Mutating a nanobody against NPC intracellular cholesterol transporter 2

The target is NPC intracellular cholesterol transporter 2 from Branchiostoma.

Target sequence: MLKRLIFVGILVAFATSDNVVYKDCGSKTGAITTVGVTPCPNEPCLLKKGSNISMAITFTTKEEVTKISTDVYAVLLGKKLPFPNFPYPDGCKDSGLSCPLKSGGTFKYNSTLHVDSDYPAIKVLVWWQLADQNGDIIFCFEVPAEITN

Starting nanobody, numbered sequentially along the chain: QVQLQESGGGLVQAGGSLRLSCAASGRTFSVHAMGWFRQAPGKEREFVATIKLNGGTTYYTDSVKGRFTISRDNAKNTVYLQMNSLKPDDTAVYYCAALPFPRGGYRDPDEYDYWGQGTQVTVSS

In silico complex, binder last:
Amino acid sequence: MLKRLIFVGILVAFATSDNVVYKDCGSKTGAITTVGVTPCPNEPCLLKKGSNISMAITFTTKEEVTKISTDVYAVLLGKKLPFPNFPYPDGCKDSGLSCPLKSGGTFKYNSTLHVDSDYPAIKVLVWWQLADQNGDIIFCFEVPAEITN
Amino acid sequence: QVQLQESGGGLVQAGGSLRLSCAASGRTFSVHAMGWFRQAPGKEREFVATIKLNGGTTYYTDSVKGRFTISRDNAKNTVYLQMNSLKPDDTAVYYCAALPFPRGGYRDPDEYDYWGQGTQVTVSS
């Protein structure tokens, strides 16, 4: 809640500073400003089995975006494996975005990654990308993480 | 590790139709998308269409939108390209390609790791 964030002089600093270090992996028709992961009090982010991890990405667009296709992968030992049952493949729905997105705008993409209790407790790279209606990559990032008990 | 075999090419009059097929075999679980590229004599290989195997999202180059349809048969690991209203400018060798992981998007031939041998499509006027 709430409340308030009604402080005039200090309004946004703590809410907007949950950013993590990431590697860009092919952003083309957009550009990432920040990648936020919650909870991630210390990097590499710990992805606790059975929990939900919130993602918040601020990005800009270089072209109009009318459709968004989302793909999420785990990179393990050089292999890229899709996160099974990722339920949000349409990045225009349930993401905080309202398509179409205007060219030159700044937007915030929100999503949730459920950490299945059956996953092995291992280190991975979380690879996350959005493609536009033309098959061009709006943004792509990867973040080191560790799946834990 | 993934083998691709095209079929369905041939000679057709302008305004006609052809259907290309591409059957994938081997470790097909490592394939994210399959698509079609074409190369006319003296030209560089160009993107035609691609389909994501999970979810079925499709992408097309502008010159074929409304005339070509890419589709898939999940049970057979096969991708099809239905080419309608063919024009002489569509004359090319058509290559099936498989994209194991999108690295630079779906339209760049350098991102596709596996390729078929190609099938000739010739559209006469």
């Amino acid at each position: 809640m709430l409340k308030r964030l009604i402080f005039v002089g200090i309004l946004v600093a703590f809410a907007t500073s949950d950013n993590v270090v990431y590697k860009d992996c092919g952003s083309k028709t957009g550009a990432i400003t920040t990648v936020g992961v919650t909870p991630c009090p210390n990097e590499p982010c710990l992805l606790k089995k059975g929990s939900n991890i919130s993602m918040a990405i601020t990005f800009t667009t270089k072209e109009e975006v009318t459709k968004i296709s989302t793909d999420v992968y785990a990179v393990l030992l050089g292999k890229k494996l899709p996160f099974p049952n990722f339920p949000y493949p349409d990045g225009c729905k349930d993401s905080g975005l309202s398509c179409p997105l205007k060219s030159g705008g700044t937007f915030k993409y929100n999503s949730t990654l459920h950490v299945d209790s059956d996953y092995p407790a291992i280190k991975v790279l979380v690879w996350w990308q959005l493609a536009d209606q033309n098959g061009d990559i709006i943004f792509c990032f990867e973040v080191p993480a560790e799946i834990t008990n | 590790q993934v083998q691709l075999q095209e079929s369905g090419g041939g000679l057709v009059q302008a305004g006609g139709s052809l259907r290309l097929s591409c059957a994938a075999s081997g470790r097909t679980f490592s394939v994210h998308a399959m698509g079609w590229f074409r190369q006319a004599p003296g030209k560089e290989r160009e993107f035609v269409a691609t389909i994501k195997l999970n979810g079925g999202t499709t992408y097309y180059t502008d010159s074929v939108k409304g005339r070509f349809t890419i589709s898939r048969d999940n049970a057979k690991n096969t991708v099809y390209l239905q080419m309608n209203s063919l024009k002489p400018d569509d004359t090319a060798v058509y290559y099936c390609a498989a994209l194991p992981f999108p690295r630079g998007g779906y339209r760049d031939p350098d991102e596709y790791d596996y390729w078929g041998q190609g099938t000739q499509v010739t559209v006469s006027s």

All structures and binding effects described here are predicted by computation, not measured in a laboratory.

1. Gly105His puts an imidazole ring in the nanobody's CDR3, where glycine only grazes target Gly135 and Ile137. The variant scores far below its parent, the starting design. No reliable binding geometry emerges, which suggests that the loop needs either the small size of glycine or its unusual backbone freedom.

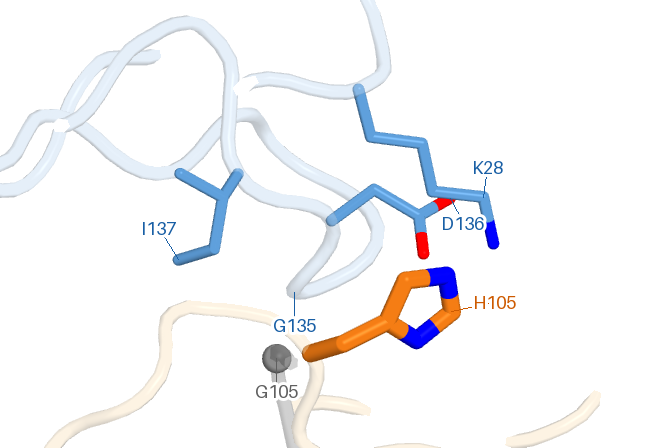
Gly105His is overlaid on the parent's pose near target Gly135, Asp136 and Ile137, with the old residue gray, the new one orange and target residues blue. Each close-up shows one of several predicted models, with close polar atoms joined by dashes; the description keeps to bonds found in a majority of the models.

2. Tyr59Pro + Tyr106Gln replaces two aromatic residues. Tyr59, in CDR2, lies against target Gln133, Asn134 and Gly135. Tyr106, in CDR3, hydrogen-bonds to target Asp71 and rests on Gly135, with which it shares a backbone hydrogen bond. Predicted binding is greatly reduced, and the nanobody cannot be placed with confidence. Losing both rings probably strips packing from this target loop, though the two effects cannot be separated.

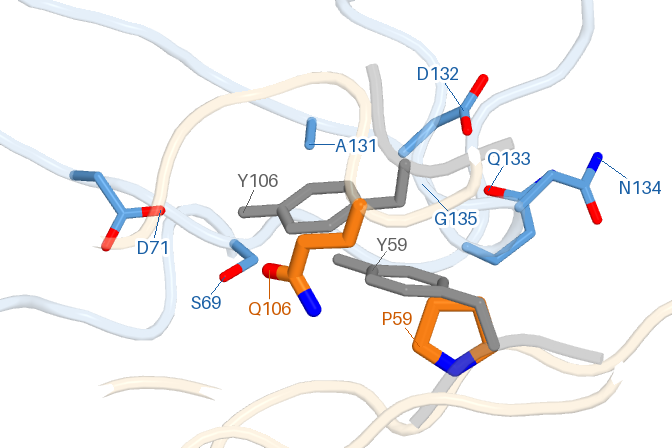
Tyr59Pro + Tyr106Gln is shown with target Ser69, Asp71 and the stretch from Ala131 to Gly135.

3. Arg107Leu changes a CDR3 residue that hydrogen-bonds to the backbone of target Asn134. The mutation is predicted to destabilize the complex severely. Its new contacts are uncertain, but a leucine side chain cannot donate a hydrogen bond, so a polar anchor is probably lost.

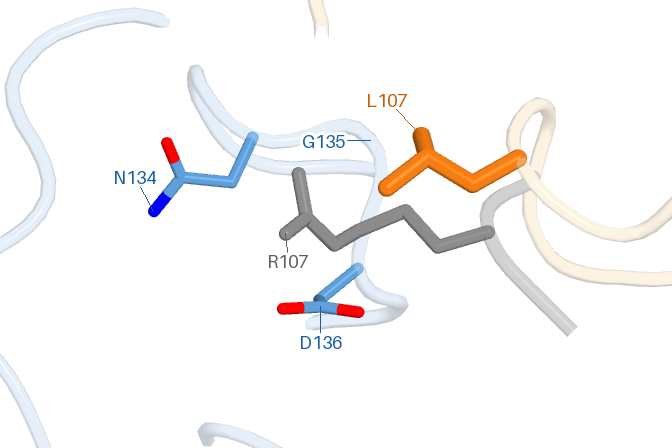
Arg107Leu appears beside target Asn134, Gly135 and Asp136.

4. Gly105Ala adds just a methyl group where glycine brushes target Gly135 and Ile137. This variant underperforms the parent in silico by a wide margin and has no dependable docked structure. Since alanine fares as poorly as histidine, the position seems to have either no spare room or a backbone shape that favors glycine.

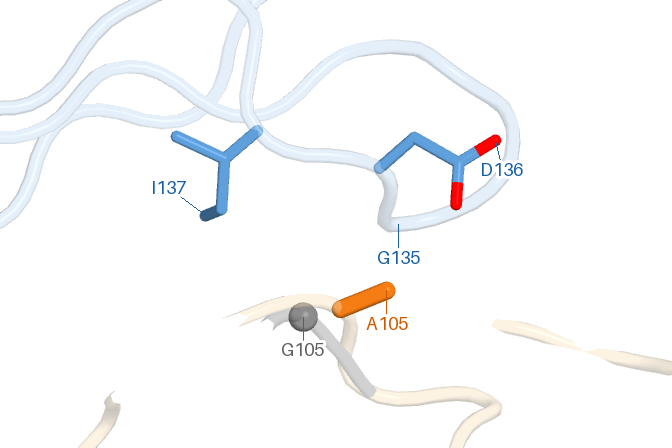
Gly105Ala is drawn with target Gly135, Asp136 and Ile137.

5. Gly55Asp introduces a carboxylate at a CDR2 position with no persistent target contact. The modelled interaction gets stronger, and this variant becomes the parent. Asp55 only skims target Ser69 and Pro89, but the neighboring nanobody residue Asn54 gains a hydrogen bond to target Asp71. The benefit may therefore be indirect, with aspartate settling CDR2 into a shape that presents Asn54 to the target.

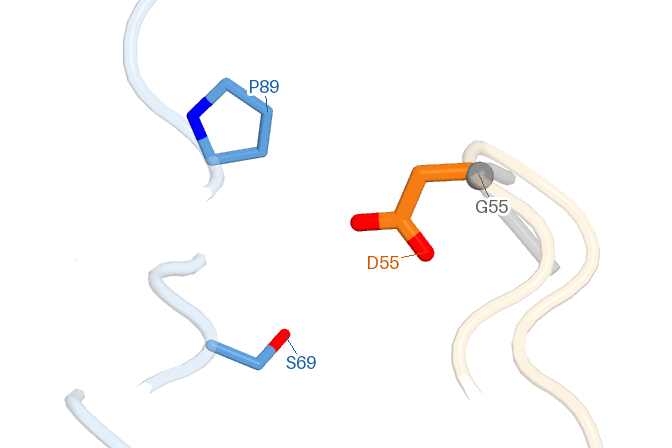
Gly55Asp is shown near target Ser69 and Pro89.

6. Phe101Ser exchanges a CDR3 ring that leans on target Lys80 for a small polar side chain. Predicted binding is essentially unchanged, so the parent keeps phenylalanine. Serine still contacts Lys80, suggesting that the ring brings little net benefit here.

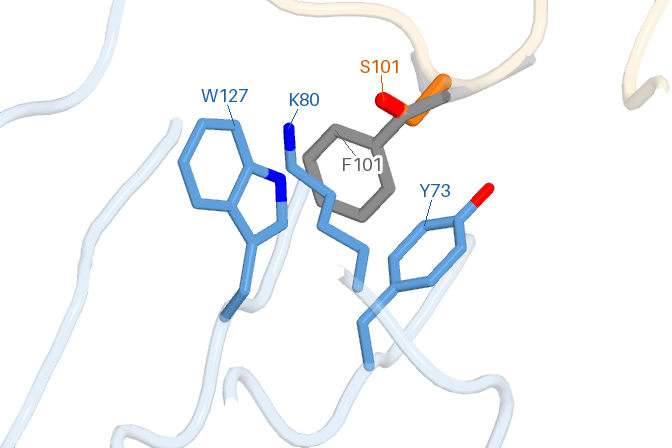
Phe101Ser appears with target Tyr73, Lys80 and Trp127.

7. Tyr106Gly removes the side chain that hydrogen-bonds to target Asp71 and covers Gly135. The variant scores far below the parent, with no trustworthy bound arrangement. Glycine could in principle keep the backbone hydrogen bond to Gly135, so the tyrosine side chain probably matters, through its own contacts or by restraining the loop.

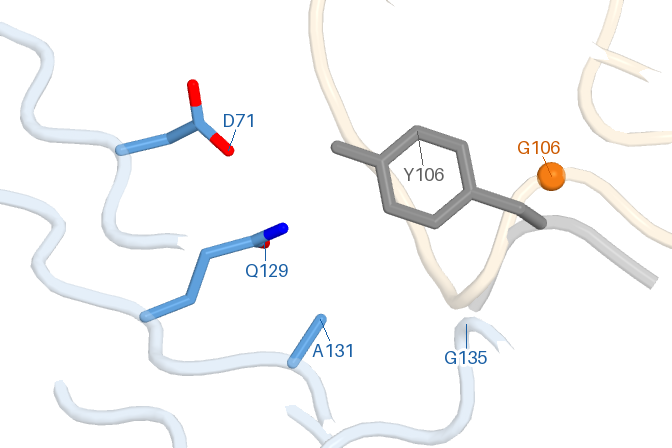
Tyr106Gly is drawn among target Asp71, Gln129, Ala131 and Gly135.

8. Gly105Phe places a large hydrophobic ring where glycine lightly meets target Gly135 and Ile137. The modelled interaction gets much weaker, and the binding mode is unresolved. Small, polar and hydrophobic replacements have now behaved alike, which points to a need for glycine itself.

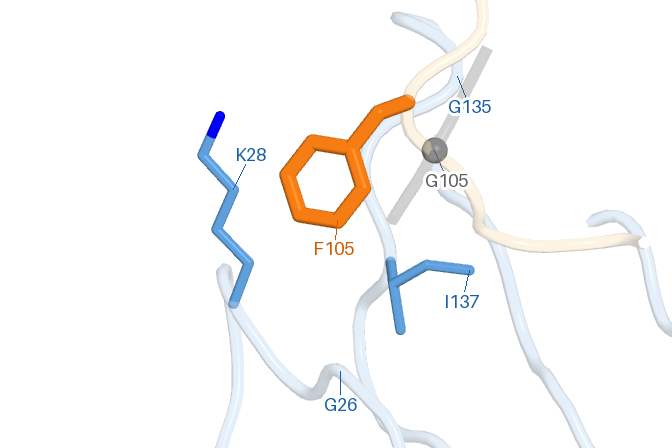
Gly105Phe is shown with target Gly26, Lys28, Gly135 and Ile137.

9. Pro102Ser replaces a CDR3 proline that sits against target Tyr73 and Gln129. Predicted binding is sharply reduced relative to the parent. The complex is too uncertain to assign new contacts. Proline offers both a compact nonpolar surface and a constrained backbone, and serine plausibly gives up both advantages.

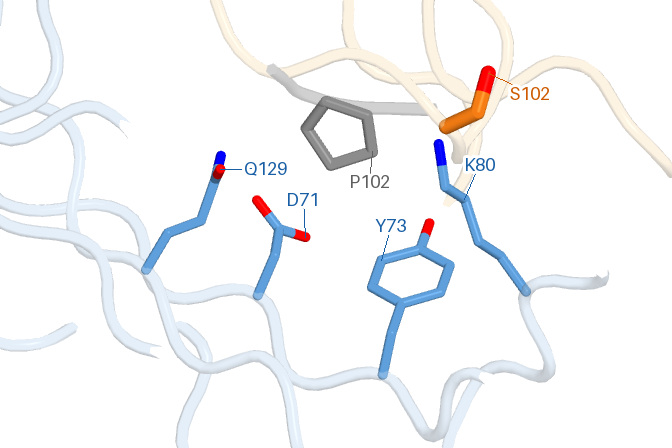
Pro102Ser is overlaid on the parent's pose beside target Asp71, Tyr73, Lys80 and Gln129.

10. Lys52His alters a CDR2 lysine that hydrogen-bonds to target Ser69 and forms a salt bridge with Asp71. In silico, the variant heavily underperforms the parent and finds no convincing orientation on the target. Histidine is shorter and mostly uncharged at neutral pH, so it probably cannot maintain the salt bridge.

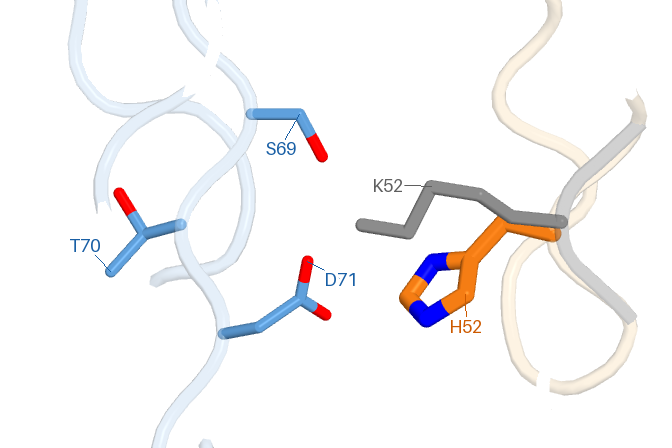
Lys52His appears alongside target Ser69, Thr70 and Asp71.

11. Phe101Leu substitutes a branched aliphatic side chain for the ring resting on target Lys80. The mutation is predicted to stabilize the complex and joins Gly55Asp in the parent. Leu101 nestles against target Val75 and Trp127. Nanobody Phe29 gains a backbone hydrogen bond to target Lys80 and contact with Pro82, while nanobody His32 now meets target Asp71. Nanobody Pro102 loses contact with target Tyr73. Leucine likely fits a hydrophobic patch that suits neither the flat phenylalanine ring nor the small, polar serine.

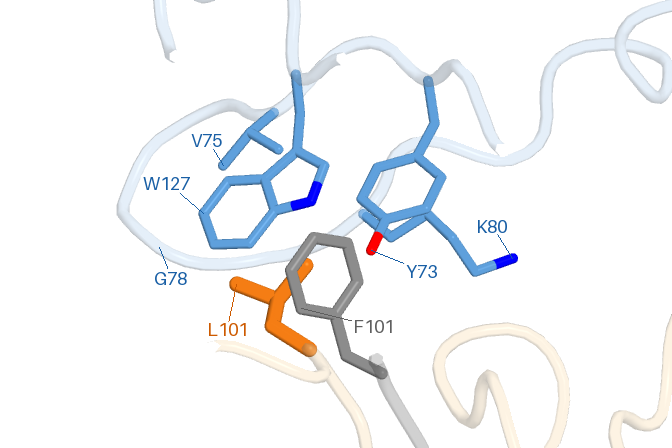
Phe101Leu is shown among target Tyr73, Val75, Gly78, Lys80 and Trp127.

12. Arg103Met + Tyr106Ser changes two CDR3 residues. Arg103 lies along target Trp127 and forms a salt bridge with Glu142. In the current parent, Tyr106 hydrogen-bonds to target Gln129 and keeps its packing and backbone bond with Gly135. The pair scores far below the parent and yields no credible complex. The earlier Tyr106Gly result suggests that losing tyrosine could be enough to explain this, so the importance of Arg103 remains open.

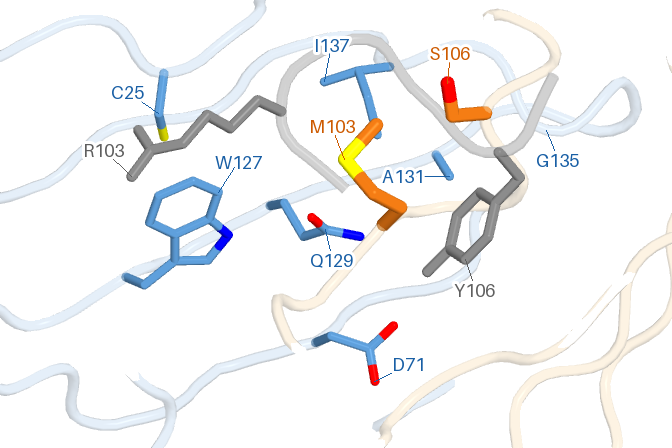
Arg103Met + Tyr106Ser is overlaid on the parent's pose near target Asp71, Trp127, Gln129 and Gly135.

13. His32Ala + Pro100Asp trims a CDR1 histidine that touches target Asp71 and Tyr73, and adds a negative charge at a CDR3 position with no lasting target contact. Predicted binding is greatly improved, and both mutations pass into the parent. Asp100 forms a salt bridge with target Lys79, which also gains a hydrogen bond from nanobody Tyr114, while Ala32 sits against target Lys80. Charge pairing and extra room near these lysines are both plausible causes, but neither mutation is tested alone.

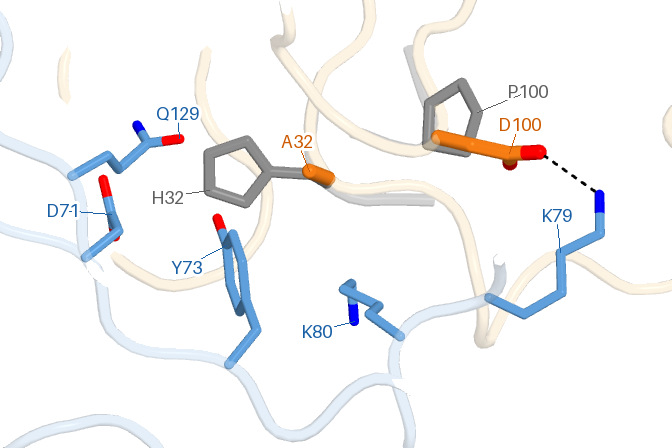
His32Ala + Pro100Asp is drawn with target Asp71, Tyr73, Lys79, Lys80 and Gln129.

14. Thr57Asn + Tyr59Ile modifies CDR2, where Thr57 makes glancing contact with target Ser69 and Tyr59 spans target Gln133, Asn134 and Gly135. Together they are predicted to destabilize the complex greatly, leaving its geometry in doubt. Branched isoleucine may cover the target loop less well than a flat ring. That would fit the earlier variant containing Tyr59Pro, although both variants carry a second mutation.

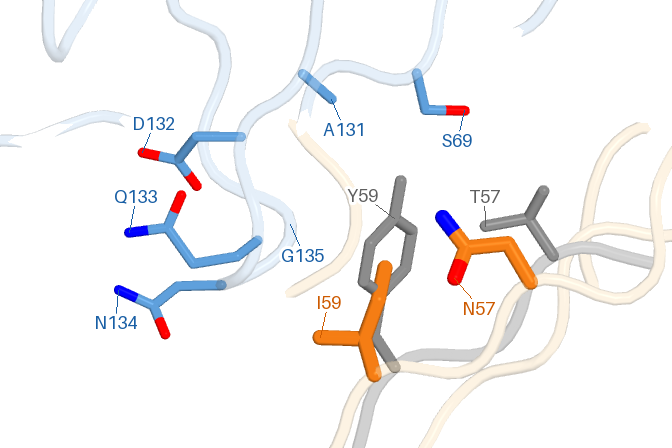
Thr57Asn + Tyr59Ile appears with target Ser69 and the stretch from Ala131 to Gly135.

15. Asn54His replaces a CDR2 asparagine that hydrogen-bonds to target Asp71 and, through its backbone, to Asn85. The modelled interaction gets far weaker, so the parent is retained. His54 makes no sustained target contact. Elsewhere, nanobody Phe29 loses its bond to target Lys80, Asp100 its salt bridge to target Lys79, and Leu101 its contact with target Val75. New contacts of Leu101 with target Lys80 and Tyr106 with target Ala131 do not compensate. The bulkier ring seems to disrupt a local polar fit and shift the wider interface.

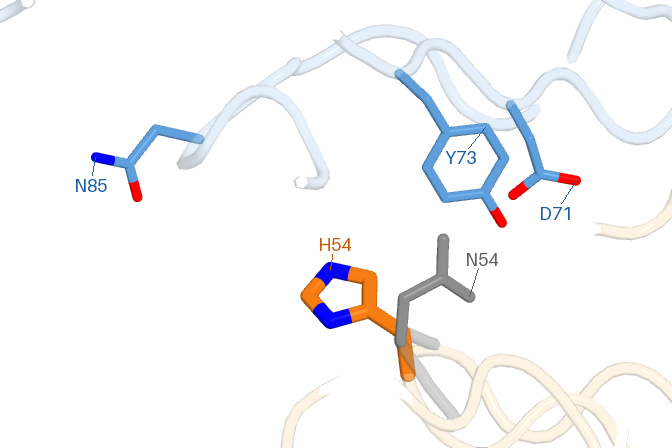
Asn54His is shown beside target Asp71, Tyr73 and Asn85.

The best design overall carries His32Ala + Gly55Asp + Pro100Asp + Phe101Leu. It scores far above the starting nanobody, and its interface is predicted with confidence.

Final sequence: QVQLQESGGGLVQAGGSLRLSCAASGRTFSVAAMGWFRQAPGKEREFVATIKLNDGTTYYTDSVKGRFTISRDNAKNTVYLQMNSLKPDDTAVYYCAALDLPRGGYRDPDEYDYWGQGTQVTVSS

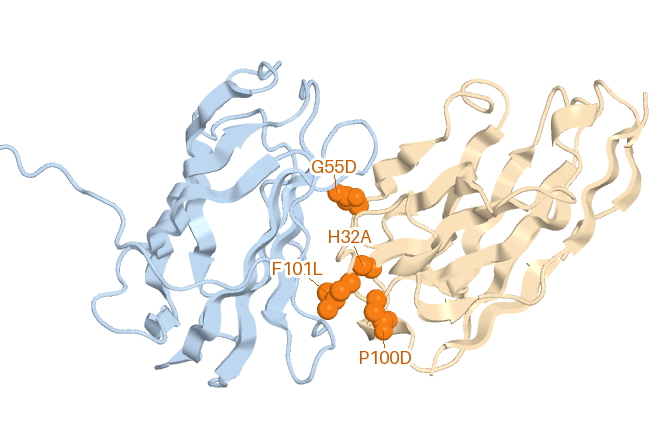
The whole final complex is shown with the target pale blue, the nanobody pale orange and the side chains that differ from the start as orange spheres.

Against this target, the predictions favor a binder that holds the loop from target Gln133 to Gly135 with Tyr106, the hydrogen-bond donor Arg107 and probably the ring of Tyr59. Around target Ser69 and Asp71, they favor the long, positive Lys52 and the compact amide of Asn54. Aspartate is preferred to glycine at binder position 55, perhaps for loop shape, even though it ends up near the like charge of target Asp71.

The target patch of Tyr73, Val75 and Trp127 is best served by leucine among the residues tried at binder position 101, with binder Pro102 and Arg103 also resting against Trp127. Near target Lys79 and Lys80, the predictions favor a small residue at binder position 32 combined with an acidic one at 100, supported by hydrogen bonds from binder Tyr114 and the backbone of Phe29.

The binder changes they disfavor are adding a side chain at Gly105, loosening the loop at Pro102, removing the Tyr106 ring, making Arg107 hydrophobic, and putting histidine in place of Lys52 or Asn54.